# Side-chain replacements in a nanobody against ribosomal protein bS20

The target was small ribosomal subunit protein bS20 from Lacticaseibacillus paracasei.

Target sequence: MPQIKSAIKRVKTQEAARVRNIAQMNAMRTAVKKFKTATEQNADNSQDLYKAAARAIDMANSKGLIKKNKAGRDKSRLSALLNK

Starting nanobody, numbered sequentially along the chain: QVQLVETGGGLVQPGGSLRLSCTASGFTVYDYDMNWVRQAPGKGLEWLSGIMGGSDFTYYADSVKGRFTISRDNAKNTLYLQMNSLQPDDTAVYFCARFGDDLSYDDKDYWGQGTQVTVSS

All structures and effects on binding were computed, and none was tested experimentally.

## The CDR3 loop and neighboring CDR2 contacts

In round 1, scoring D102S+L103G+Y105S suggested better binding than for the starting design. Binder Leu103 had rested against target Met59 and Ser62, whereas Gly103 made no lasting contact, and the backbone hydrogen bond from binder Gly100 to target Lys63 disappeared. Binder residue 102 still only grazed target Ser62 and Lys63, and residue 105 had no steady partner in either form. The contacts did not explain the gain. All three replacements were carried forward into the reference, the best design so far.

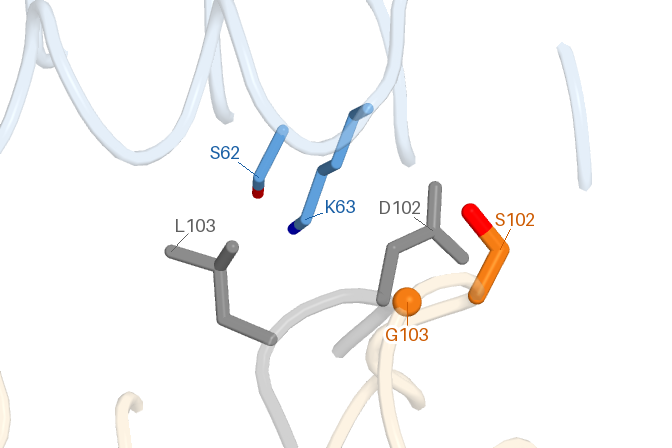
L103G and D102S near target Ser62 and Lys63, with the old binder laid onto the new pose, old side chains in gray, new ones in orange and target residues in blue. Throughout, dashed lines are the polar contacts of just the one model drawn; the discussion ignores those that don't recur across predictions.

With Y59W+D101W in place in round 2, the target was predicted to be engaged about as well as by the reference. Binder Trp59 kept the tyrosine's packing against target Asn26, Ala27 and Thr30 and added a hydrogen bond to the backbone of target Ala23. Binder Trp101 lay against target Arg55 and Met59, where the aspartate had made only marginal contact. Losses elsewhere, including that between binder Trp47 and target Val19, may have offset these gains. Neither replacement was kept.

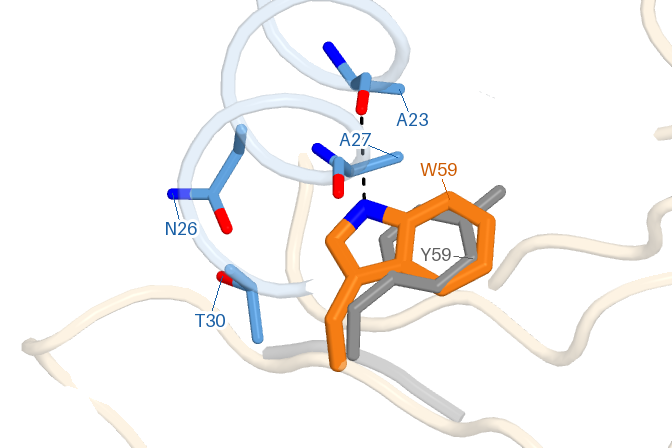
Y59W beside target Ala23, Asn26, Ala27 and Thr30.

With D109E in round 3, the binder was predicted to outperform the reference slightly. Both acids formed a salt bridge with target Arg20, although only the aspartate also packed against it. Glutamate's extra methylene may have let the charges pair with less strain. Glu109 became part of the reference.

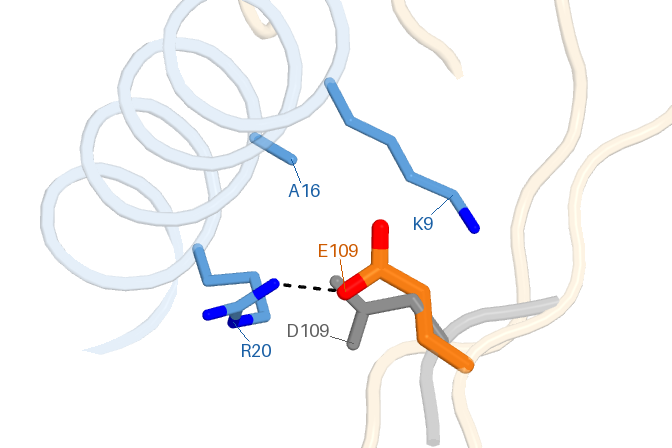
D109E with target Lys9, Ala16 and Arg20.

In round 4, M52Y+S102Y left the predicted association essentially unchanged relative to the reference. Binder Met52 had contacted target Ala52, and the larger tyrosine also reached target Ala27 and Arg55. Binder Tyr102, replacing a serine with no steady partner, lay against target Ala17 and Arg20 and hydrogen-bonded to the latter. However, binder Phe57 lost target Lys34 and binder Phe99 lost target Ala23, suggesting that the new rings merely redistributed the packing. The pair was dropped.

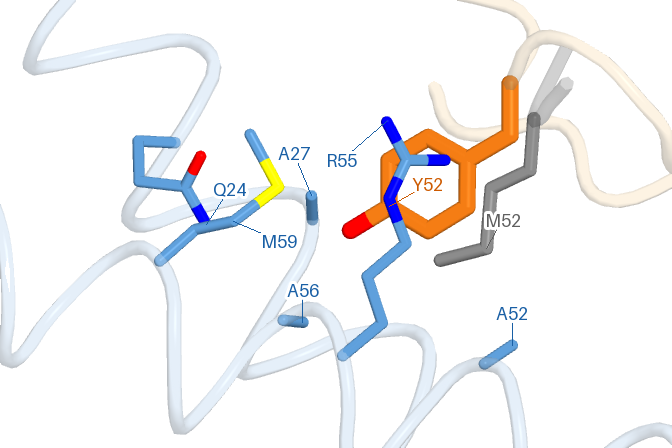
M52Y among target residues including Ala27, Ala52 and Arg55.

## Polar and charged positions across the CDRs

Scoring D33T+T58A+S102D in round 5 suggested poorer binding. Binder Asp33 had formed a salt bridge with target Arg55, which the neutral threonine only brushed. Binder residue 58 stayed at the fringe of target Thr30 and Lys34, while binder Asp102 gained a hydrogen bond to target Ser62. The missing charge pair was a plausible cause, though its effect was not isolated. The reference was retained.

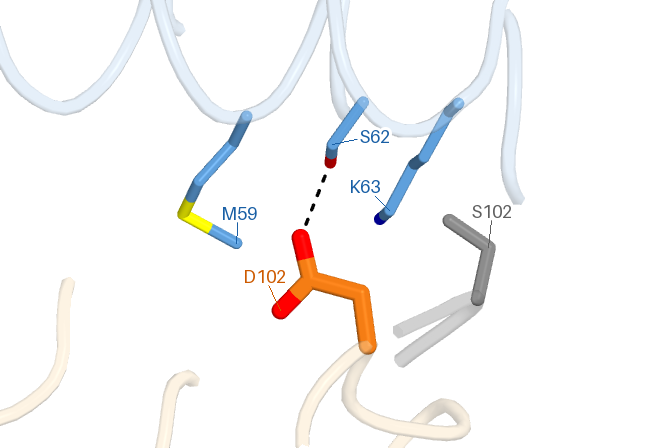
S102D near target Met59, Ser62 and Lys63.

With S102D+E109D in place in round 6, modeled engagement of the target was worse than for the reference. Binder Asp109 kept the salt bridge to target Arg20, binder Asp102 made only glancing contact with that arginine, and binder Phe99 lost its packing against target Ala23. Undoing the slight gain of round 3 probably contributed, and an acid at 102 without a firm partner may have added to the cost. Both replacements were discarded.

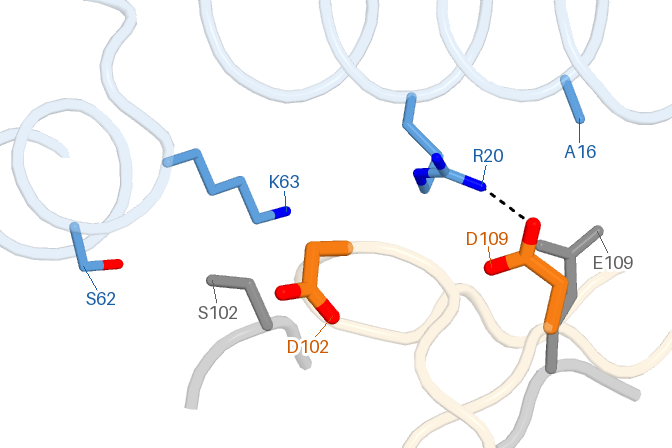
E109D and S102D with target Ala16, Arg20, Ser62 and Lys63.

Carrying T58E in round 7, the binder was predicted to underperform the reference. Binder Thr58 had only skimmed target Thr30 and Lys34. The glutamate hydrogen-bonded to that lysine through its backbone, but its charge found no salt bridge. Meanwhile, binder Asp33 lost its salt bridge to target Arg55, and binder Trp47 and Tyr59 lost contact with target Val19 and Asn26, respectively. These losses apparently outweighed the added backbone hydrogen bonds, and Thr58 stayed.

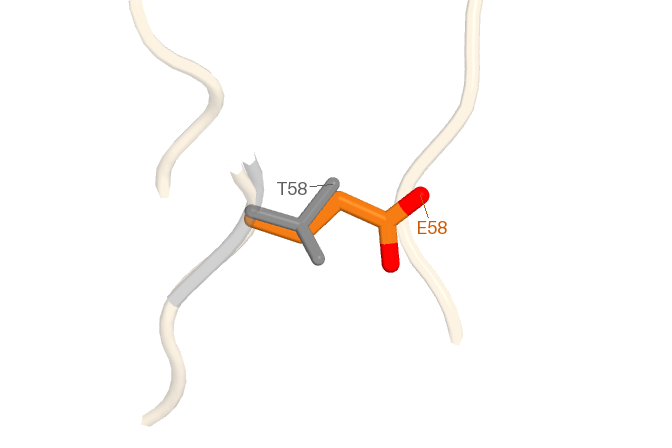
T58E in the binder, with no target residue close enough to be drawn.

Relative to the reference, G100S+D107A in round 8 slightly strengthened the predicted association. Binder residue 100 remained in faint contact with target Arg20 and Lys63, and binder residue 107 had no stable contact before or after. The contacts thus offered no explanation, although a change in the loop's preferred shape was possible. Both replacements entered the reference.

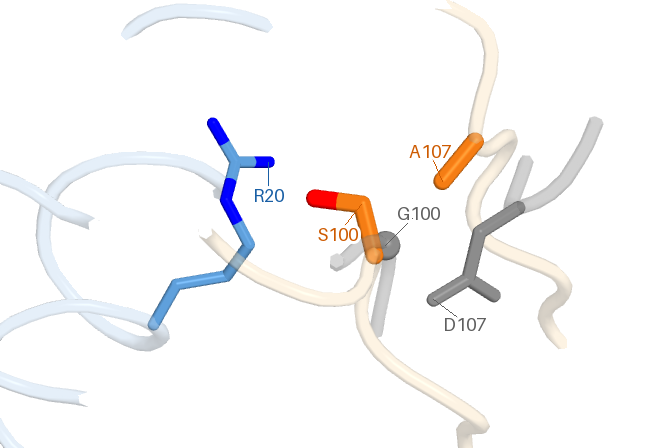
G100S and D107A with target Arg20.

## CDR3 and CDR2 along the target helix bearing Arg55

In round 9, scoring S102W suggested much poorer binding. Binder Ser102 had sat at the edge of target Ser62 and Lys63. The tryptophan hydrogen-bonded to target Gln24 and pressed against it and target Arg55, Met59 and Lys63, while binder Phe57 lost target Leu49. Fitting an indole between the target helices may have strained the rest of the interface, so a richer set of local contacts was a poor guide to the outcome. Ser102 was retained.

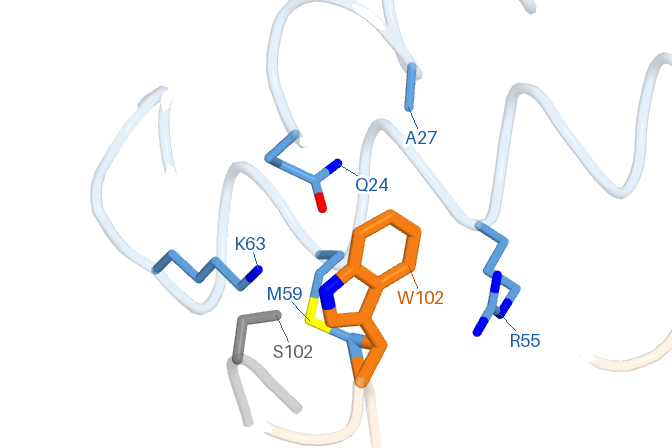
S102W with target Gln24, Ala27, Arg55, Met59 and Lys63, the old binder laid onto the new pose.

With S100W+S102E in round 10, the target was expected to be engaged about as well as by the reference. Both serines had made only light contact, whereas binder Trp100 leaned on target Arg20 and binder Glu102 on target Ser62. In exchange, binder Thr58 lost a backbone hydrogen bond to target Lys34, and binder Trp111 moved off target Ala16. Gains and losses appeared to cancel, and the reference stood.

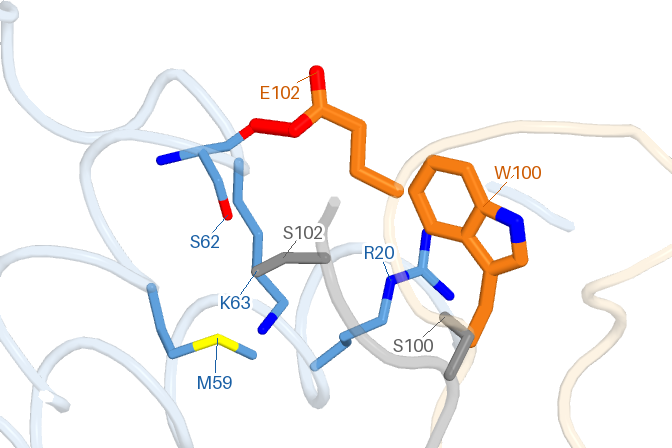
S100W and S102E near target Arg20, Met59, Ser62 and Lys63.

With M52E+S102D+E109D in place in round 11, the binder was predicted to fall far below the reference. Binder Glu52 gave up the methionine's packing against target Ala52 and only grazed target Arg55 and Met59. Binder Asp102 remained peripheral, and binder Asp109 still paired with target Arg20. The pose shifted: binder Asp33 traded target Arg55 for Lys63, and binder Phe57 left target Leu49 and Ala52. A charge at a nonpolar contact may have driven the shift, but the other replacements had already fared poorly together. None was kept.

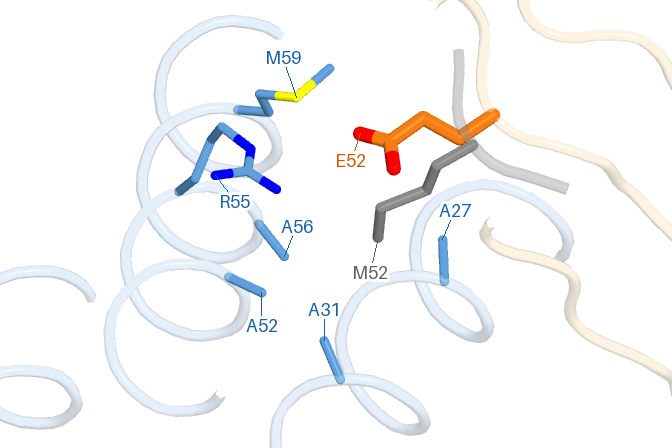
M52E among target residues including Ala52, Arg55 and Met59.

In round 12, G53D weakened the modeled association relative to the reference. Binder Gly53 had scarcely reached target Arg55, and the aspartate formed a salt bridge with it, while binder Phe57 lost target Leu49. Because that arginine already paired with binder Asp33, a second acid may have added little, and the CDR2 turn may have needed glycine's backbone freedom. Gly53 was retained.

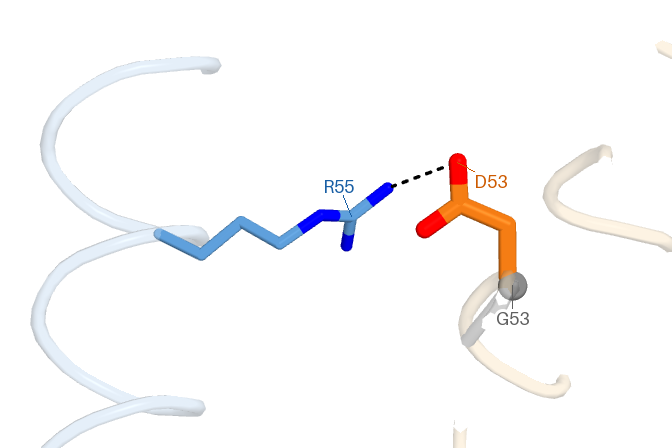
G53D beside target Arg55.

Scoring M52L+G103P+E109D in round 13 suggested much poorer binding. The branched Leu52 of the binder lost the methionine's contact with target Ala52. Binder Pro103 lay against target Met59 and Ser62 but lacked the backbone hydrogen bond that Gly103 made to that serine in the reference. Binder Asp109 kept its pairing with target Arg20. The pose shifted, breaking the links from binder Asp33 to target Arg55 and from binder Leu45 to target Arg18. Either the altered shape at 52 or proline's rigid backbone could have contributed, and the set was rejected.

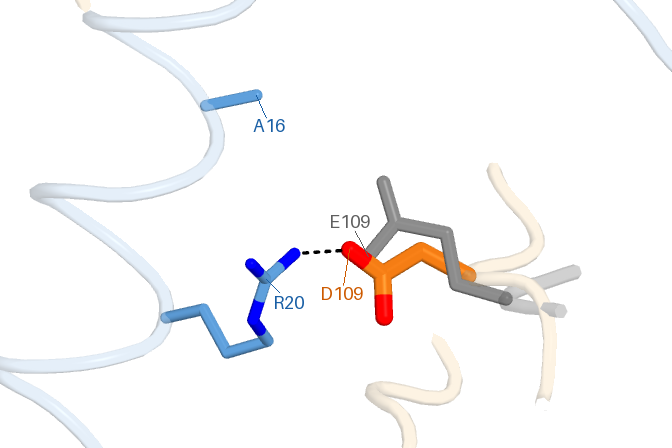
E109D with target Ala16 and Arg20.

With S102N in place in round 14, predicted engagement of the target was about equal to that of the reference. Like the serine, binder Asn102 only brushed target Ser62 and Lys63, and it added a faint contact with target Met59. Binder Phe57 again lost target Leu49, so that loss alone probably did not explain the earlier declines. A small neutral side chain appeared to be tolerated here, but Ser102 stayed.

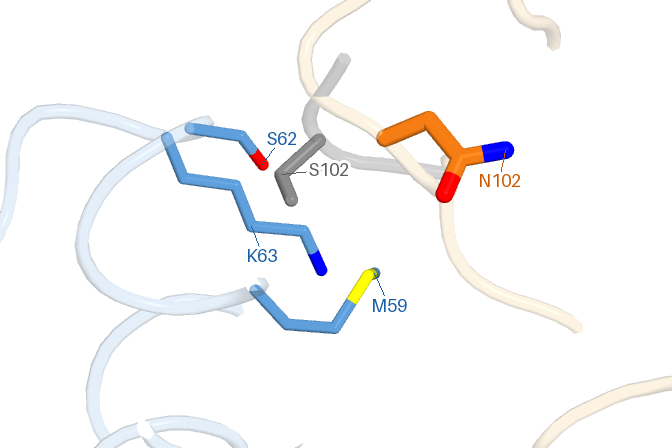
S102N near target Met59, Ser62 and Lys63.

## CDR1 opposite the target helix bearing Ala23

With N35F in round 15, the binder was predicted to underperform the reference by a wide margin. Binder Asn35 had lightly touched target Ala23, whereas the phenylalanine lay against target Ile22 and Asn26 in a different binding pose. The original arrangement probably had no room for the ring. The replacement was discarded.

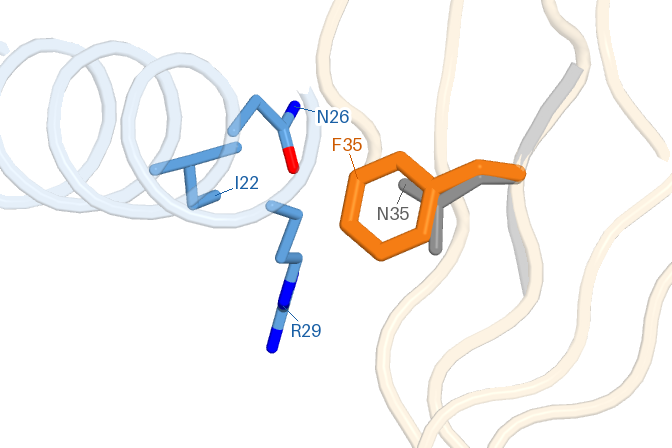
N35F with target Ile22, Asn26 and Arg29, the old binder laid onto the new pose.

## The interface as a whole

The best design was the reference established in round 8, carrying G100S+D102S+L103G+Y105S+D107A+D109E. Its predicted binding was far better than that of the starting nanobody, and every retained replacement lay in CDR3.

Final sequence: QVQLVETGGGLVQPGGSLRLSCTASGFTVYDYDMNWVRQAPGKGLEWLSGIMGGSDFTYYADSVKGRFTISRDNAKNTLYLQMNSLQPDDTAVYFCARFSDSGSSDAKEYWGQGTQVTVSS

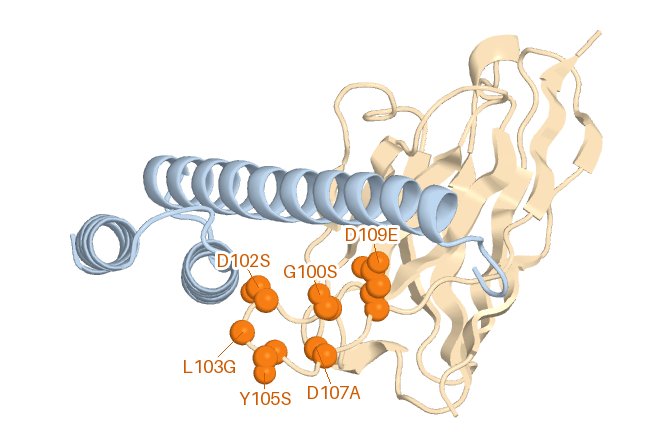
The final complex, with the target in pale blue, the binder in pale orange and side chains that differ from the start as orange spheres.

The predictions favored a largely aromatic surface laid along the target's helices. In the confidently modeled final interface, binder Trp47 covered target Val19, Ile22, Ala23 and Asn26, binder Phe99 met target Val19, Arg20 and Ala23, and binder Trp111 met target Ala16. Binder Tyr59 and Phe57 continued this strip from target Asn26 to Lys34, with Phe57 also reaching target Leu49 and joining binder Met52 on target Ala52. The backbones of binder Leu45, Thr58, Tyr60 and Gly103 supplied hydrogen bonds.

Acids were favored at specific sites: binder Asp33 opposite target Arg55, and binder residue 109, preferably glutamate, opposite target Arg20. Although the target is rich in basic residues, extra acids at binder positions 53 and 58 lowered predicted binding, as did every combination that restored Asp102. At binder positions 100, 102, 103, 105 and 107, the predictions favored small, uncharged side chains, though these gains came in groups and could not be assigned individually.

The models argued against tryptophan at binder position 102 and phenylalanine at 35 and, less certainly, against glutamate or leucine at 52 and proline at 103. Larger aromatic residues tried elsewhere brought no net predicted benefit. Overall, the predictions favored preserving the existing packing and salt bridges while trimming side chains in the middle of CDR3.